Side-chain preferences of a minibinder against a thioesterase domain

The site on this thioesterase domain-containing protein from Pseudomonadota poses a problem of mixed chemistry. Its strands expose hydrophobic side chains among small polar ones, and beside them runs a loop of glycines and basic residues. A binder has to cover the greasy surface while compensating any polar groups it takes away from water.

The target sequence is: MTGEGIIEGETGAQRLMGYVLDVGQGDGRARCHLTVGPGHTNRHGMLHGGIVATLLDNAMGATGSLSRDPGGRHPFLTISLNTQYLGPAREGEALMAVGRITGGGRKIMFIEGELRATADNRLVATATGVFKPLPQPKTEGAA

The starting design, a helical minibinder of 78 residues, is: SEEASRMDPDDEADFRELLGDPQAKALIAQVFGVESLDDYSPEQLRVLFAAFFRALDNGGFNEAQVQAVMRPVVAAVQ

Predicted starting complex, target first:
């Protein structure tokens, strides 16, 4: 299952929520996958809005990372995330968020995201955001 | 002042690219806490962007923290 460009279980948040990040599609866009489980829903069985934002933020930030690092591991900080909640998602649905860079420069990037149910391509949410690449640690052994 | 609008070459390149992109301008206006960047002269925008780039260099921010840093600069350029 784990293939080139698949990132899962790396952080506490990722392990807790169970999302899977795919940076290996070769199109400069990262994808964040989640199948909605009982731990992601409110008392009415609908996906919690905070989880929606998390999926979008991860796909969008990793999309920015891909522009700087083919492995999708360049750290990015979210400055602003604007999320539009367009429809519900229920337990059992497989979702995918996809990022797309819309502009930016060396210090700041503008990235959009769409979250869709994969079975019927239904649009669940969108986001726009402002992201800042962080410096990567330099190699220490040279000095 | 001349110091307030000073940018290094990387910041100059980013400044020019951002001002040429209407979607970027709208998002930056939100981050600055202003209604529109079109309300400011080129000289005022240089001061605003110079301050913004310096704020980014000084560490991580969320939108509220960036707006707090930018608020006195926005007031100063009128």
């Amino acid at each position: 299952m784990t293939g080139e460009g698949i990132i899962e279980g790396e952080t506490g948040a990722q392990r807790l929520m169970g999302y899977v990040l795919d940076v290996g599609q070769g199109d400069g866009r990262a994808r964040c996958h989640l199948t909605v489980g009982p731990g992601h829903t409110n008392r009415h069985g609908m996906l919690h809005g905070g989880i929606v934002a998390t999926l979008l933020d991860n796909a969008m930030g990793a999309t920015g990372s891909l522009s700087r690092d083919p492995g999708g591991r360049h750290p990015f900080l979210t400055i602003s995330l604007n999320t539009q909640y367009l429809g519900p998602a229920r337990e059992g649905e497989a979702l995918m968020a996809v990022g797309r860079i819309t502009g930016g420069g060396r210090k700041i990037m503008f990235i959009e995201g769409e979250l869709r149910a994969t079975a019927d391509n239904r649009l669940v949410a969108t986001a726009t955001g402002v992201f800042k690449p962080l410096p990567q640690p330099k190699t220490e052994g040279a000095a | 002042s001349e110091e307030a609008s000073r940018m290094d070459p990387d910041d100059e390149a980013d400044f020019r690219e951002l001002l040429g992109d209407p979607q970027a301008k709208a998002l930056i206006a939100q981050v600055f806490g202003v209604e529109s960047l079109d309300d400011y002269s080129p000289e005022q925008l240089r001061v605003l962007f110079a301050a913004f780039f310096r704020a980014l260099d000084n560490g991580g921010f969320n939108e509220a923290q960036v707006q707090a840093v930018m608020r006195p600069v926005v007031a100063a350029v009128q």

All structures and binding changes here come from prediction, not from laboratory measurement. Each round makes one mutation in the binder and compares the result with the best design so far.

1. With p.Phe61Asn, the modelled interaction gets stronger, and the mutation is kept. The phenylalanine, in a binder loop, only grazes the target's Leu77, Thr78 and Ile79. Asparagine rests against Leu77 and hydrogen-bonds to target Lys132, so a small amide seems more useful here than a poorly seated ring. Nearby, the backbone hydrogen bond to Lys132 passes from binder Gly59 to Gly60, and binder Glu63 settles against target Ile79.

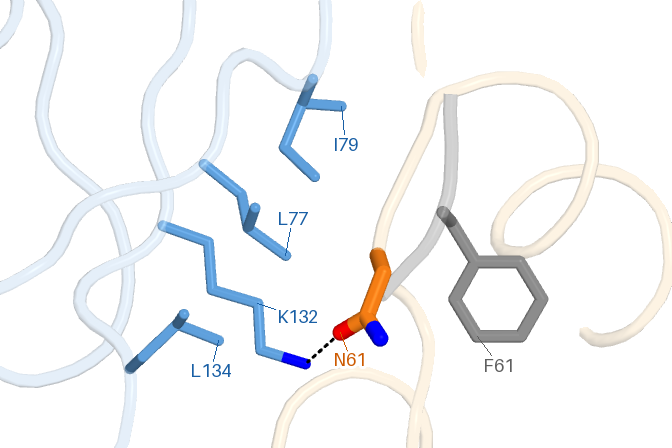
The p.Phe61Asn site, with the old side chain in gray, the new one in orange, and target Leu77, Ile79, Lys132 and Leu134 in blue. Dashes in these pictures mark polar contacts in a single prediction; the text counts only contacts that most of the models share.

2. In helix 2, p.Ala24Lys ranks better and is carried forward. Alanine lies against target Phe110; lysine keeps that contact and also hydrogen-bonds to the backbone of target Thr102. A hydrocarbon stem with an amine tip can do both jobs, which probably outweighs the losses: binder Asp14 gives up its bond to the target's Arg106 backbone, and binder Leu18 and Leu27 leave target Gly104 and Val130, respectively.

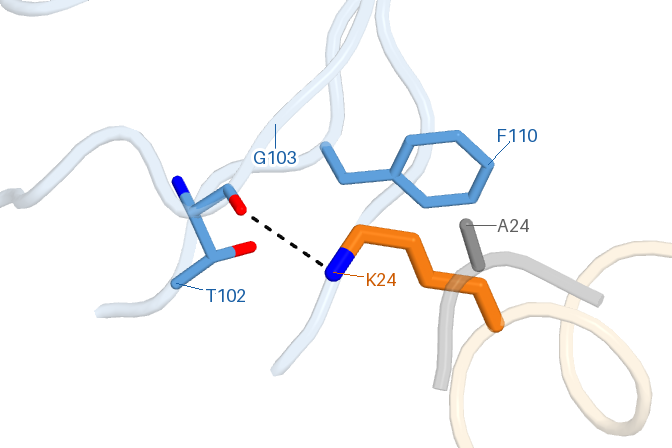
Binder p.Ala24Lys beside target Thr102, Gly103 and Phe110.

3. The mutation p.Gln30Phe is expected to reduce affinity sharply and is dropped. From helix 2, glutamine hydrogen-bonds to Ser80 and Asn82 on a target strand. Phenylalanine has no donor or acceptor in its side chain and merely brushes Asn82, apparently giving up the polar pairing for almost no packing in return.

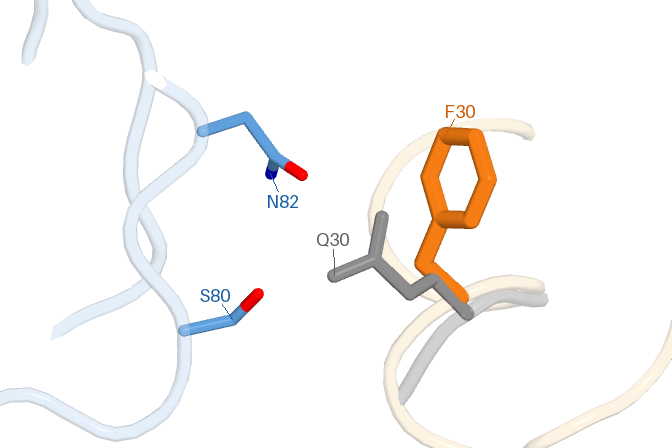
Binder p.Gln30Phe with target Ser80 and Asn82.

4. With p.Gly60Ala, the design ranks far better and becomes the best design so far. Either residue bonds to target Lys132 through its backbone, and the only new contact is binder Glu63 lying against target Ser80. That hardly explains so large a gain. Alanine is less flexible than glycine and may steady this binder loop in a suitable shape.

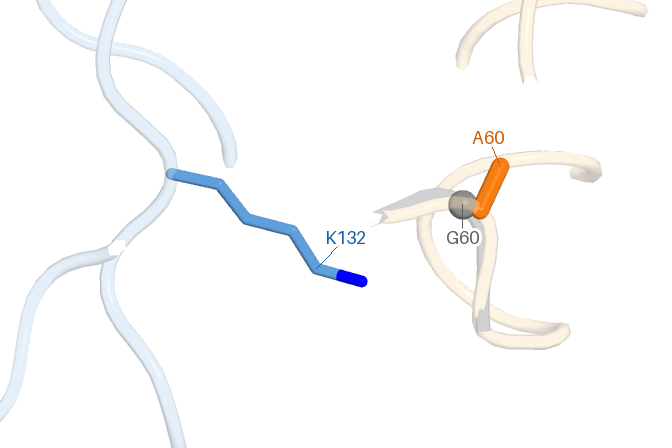
The p.Gly60Ala site and target Lys132.

5. Back in helix 2, p.Gln30Thr makes the modelled interaction weaker, so glutamine stays. The hydrogen bonds to target Ser80 and Asn82 disappear, and threonine finds no lasting contact. It is polar but shorter, which, together with round 3, suggests that this position needs both hydrogen-bonding groups and reach.

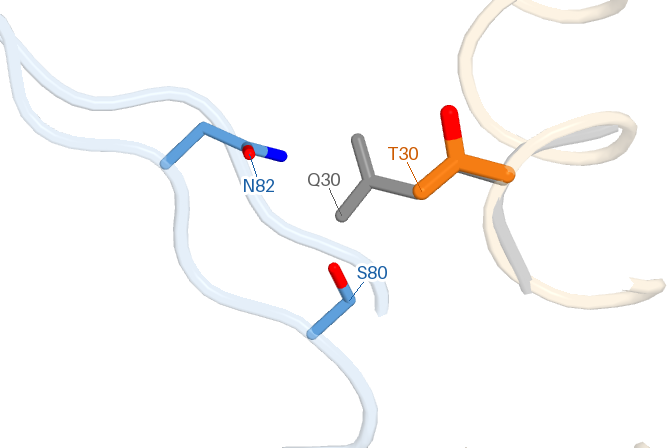
Target Ser80 and Asn82 alongside binder p.Gln30Thr.

6. The loop mutation p.Asn61Leu ranks far worse and is discarded. Leucine is close to asparagine in size and still meets target Leu77, but its side chain cannot hydrogen-bond to target Lys132. Binder Phe53 also loses contact with target Lys107. Both hydrophobic residues seen at position 61 trail asparagine, pointing to the amide as the useful feature.

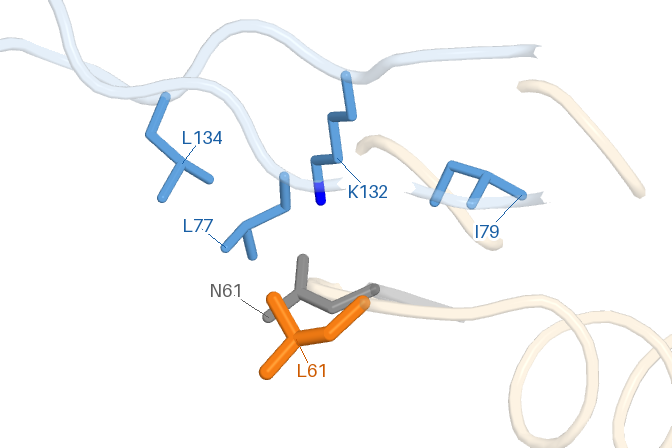
Binder p.Asn61Leu among target Leu77, Ile79, Lys132 and Leu134.

7. In helix 4, p.Glu63His is expected to reduce affinity and is not kept. Glutamate lies against target Ser80 and hydrogen-bonds to it, whereas histidine only skims Ser80 and its neighbour Ile79. Binder Gln30 loses its own bond to Ser80 too, so the ring may disturb a small polar network around that serine.

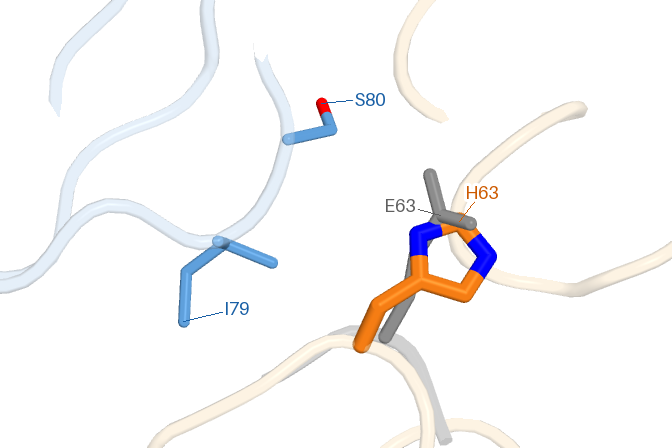
The p.Glu63His site with target Ile79 and Ser80.

8. The charge reversal p.Asp10Arg leaves the ranking about the same, and aspartate remains. In helix 1, aspartate touches target Arg106 and forms a salt bridge with it. Arginine keeps the contact but puts two positive charges close together. The contacts do not explain why this is tolerated, though water may screen the pair.

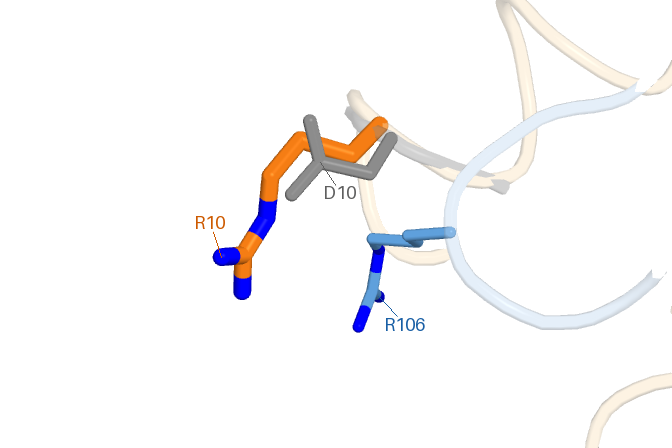
Binder p.Asp10Arg next to target Arg106.

9. One residue along, p.Asp11Glu makes little difference to the modelled interaction and is not adopted. Both acids lie against target Lys107 and form a salt bridge with it, so the extra methylene preserves the chemistry. Binder Glu17 gains contact with target Gly103 and a hydrogen bond to the Gly104 backbone, without evident benefit.

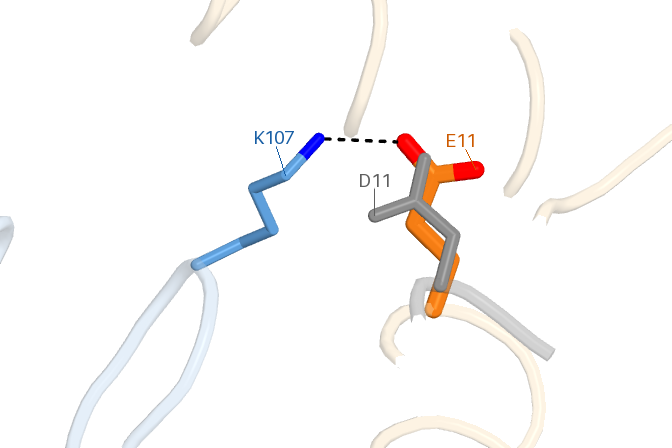
Binder p.Asp11Glu next to target Lys107.

10. Also in helix 1, p.Leu18Val is expected to enhance affinity and joins the best design so far. Leucine and valine both sit against target Phe110. Elsewhere, binder Glu17 gains contact with target Gly103 and a bond to the Gly104 backbone, while binder Lys24 leaves Gly103 and binder Leu56 leaves target Ile108. The smaller side chain may let the helix settle differently, but the same Glu17 contacts bring no gain in round 9, so the cause is uncertain.

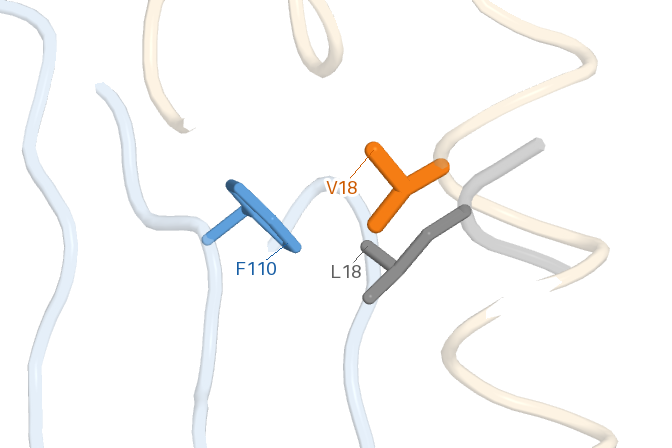
The p.Leu18Val site and target Phe110.

11. With p.Glu17Tyr, the design ranks worse, and glutamate is retained. From helix 1, tyrosine keeps the contact with target Gly103, adds one with Phe110, and bonds to the backbone of Thr102 instead of Gly104. Binder Lys24 also comes to rest on Thr102. Added contacts are thus no guarantee of improvement; perhaps an acid better suits the edge of this basic loop.

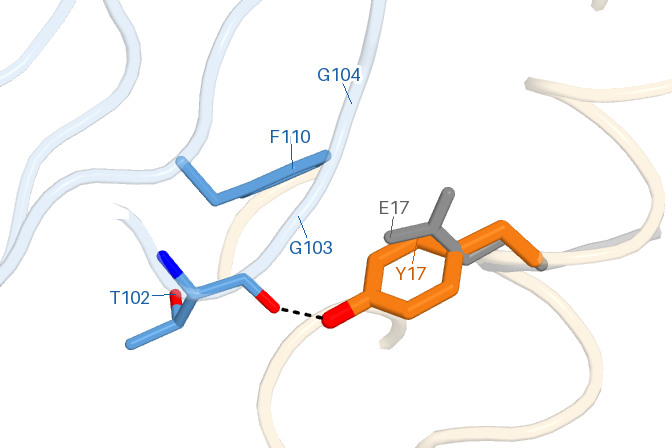
Binder p.Glu17Tyr among target Thr102, Gly103, Gly104 and Phe110.

12. The mutation p.Asp11Tyr weakens the modelled interaction and is set aside. Tyrosine still leans on target Lys107 but cannot form the salt bridge. Binder Asp8 loses its salt bridge to target Arg106, and binder Leu56 and Asp57 no longer press against Lys107. Binder Asp14 gains contact with Arg106 and bonds to the target backbone at Lys107 and Ile108, evidently too little to compensate. Since glutamate is tolerated at position 11, charge is probably what matters.

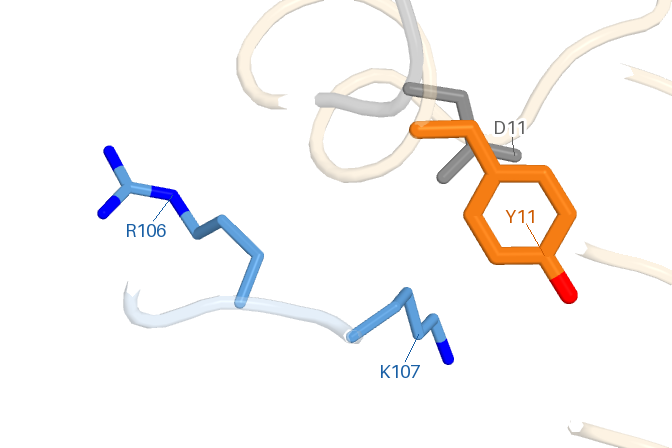
Binder p.Asp11Tyr with target Arg106 and Lys107.

13. Predicted affinity is essentially unchanged by p.Asp14Gln, which is not carried forward. This helix 1 aspartate only lightly touches the target stretch from Gly104 to Ile108. Glutamine fits against Gly104, Gly105 and Ile108 and bonds to the Ile108 backbone, while binder Leu56 regains contact with that isoleucine. The cost of ordering a longer side chain, or of losing a charge, may cancel these gains.

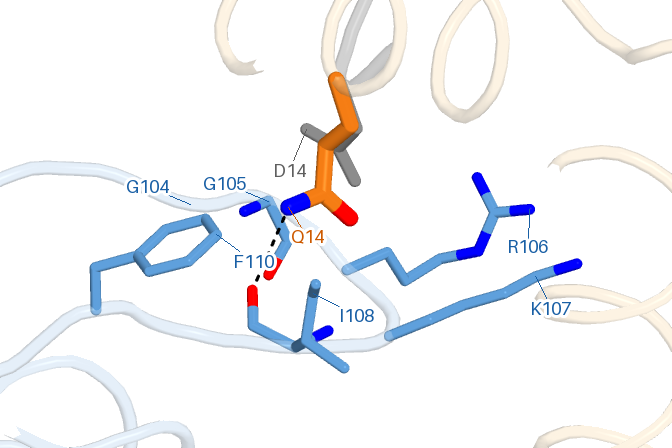
The p.Asp14Gln site with target Gly104, Gly105, Arg106, Lys107, Ile108 and Phe110.

14. In helix 3, p.Phe53Gln ranks worse, so phenylalanine stays. The ring lies against target Lys107, which glutamine scarcely reaches. Most of a lysine side chain is hydrocarbon, and an aromatic face probably covers it better than a flexible amide does.

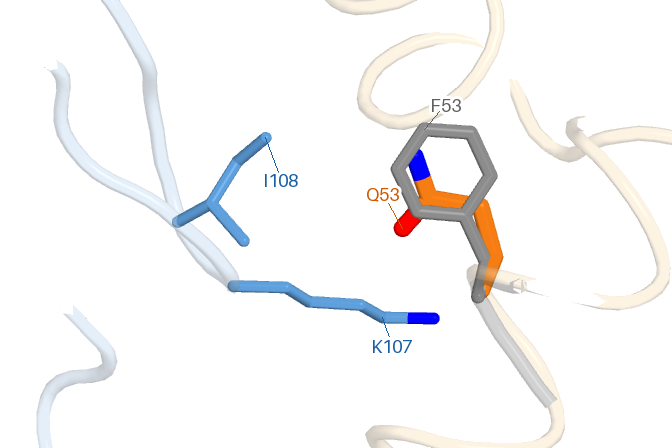
Binder p.Phe53Gln beside target Lys107 and Ile108.

15. With p.Asp10Leu, the modelled interaction holds about level, and the best design so far stands. Leucine replaces the salt bridge to target Arg106 with simple packing. Binder Asp11 picks up a bridge to that arginine, possibly compensating, and binder Leu56 meets target Lys132. Acidic, basic and hydrophobic residues all fare similarly at position 10, so its charge appears dispensable.

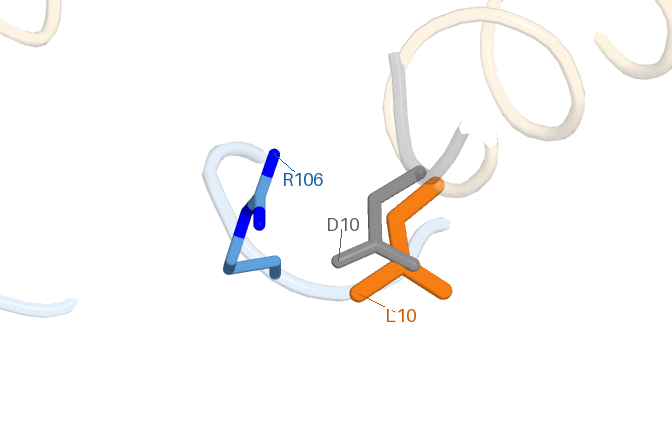
Target Arg106 alongside binder p.Asp10Leu.

16. The conservative mutation p.Glu63Asp is expected to reduce affinity and is left out. Aspartate keeps the charge but loses both the packing and the hydrogen bond at target Ser80, and only grazes Ile79. Read with the histidine result, this suggests that the position needs an acceptor held at glutamate's length.

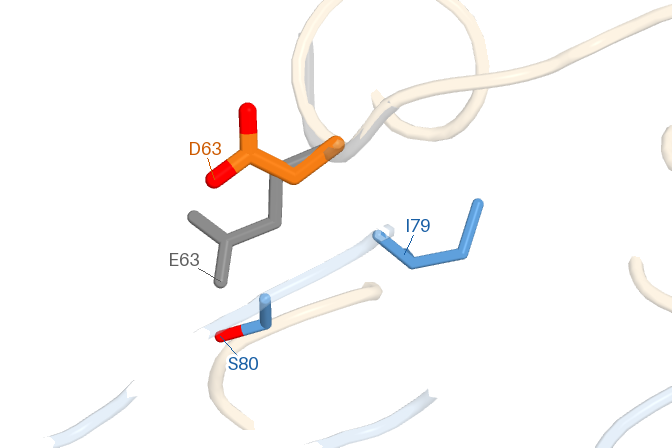
Binder p.Glu63Asp with target Ile79 and Ser80.

The best design overall carries p.Leu18Val + p.Ala24Lys + p.Gly60Ala + p.Phe61Asn. It ranks far better than the start, and its interface is predicted with confidence.

Its sequence is: SEEASRMDPDDEADFREVLGDPQKKALIAQVFGVESLDDYSPEQLRVLFAAFFRALDNGANNEAQVQAVMRPVVAAVQ

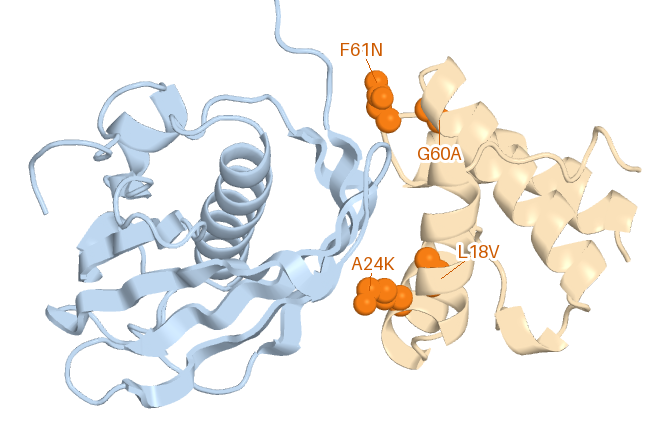
The final complex, with the target in pale blue, the binder in pale orange, and side chains that differ from the start as orange spheres.

The predictions favor a binder that combines hydrophobic cover with well-placed polar groups. In the final model, binder Val18, Lys24, Leu27 and Ile28 gather on target Phe110, binder Val31 covers target Ile79 and Val130, and binder Phe52 meets target Ile108. Of these positions only 18 and 24 are varied: valine is preferred to leucine at the first, and a lysine that reaches the target backbone is preferred to alanine at the second.

On the polar side, the predictions favor the long hydrogen-bonding side chains of binder Gln30 and Glu63 at target Ser80, and binder Ala60 and Asn61 at target Lys132. Along the target's basic loop, they favor an acid at binder position 11, glutamate at 17 and phenylalanine at 53, while positions 10 and 14 tolerate the replacements tried. The changes to avoid are hydrophobic residues at 30 or 61 above all, then shorter side chains at 30 or 63, histidine at 63, tyrosine at 11 or 17, and an amide in place of the ring at 53.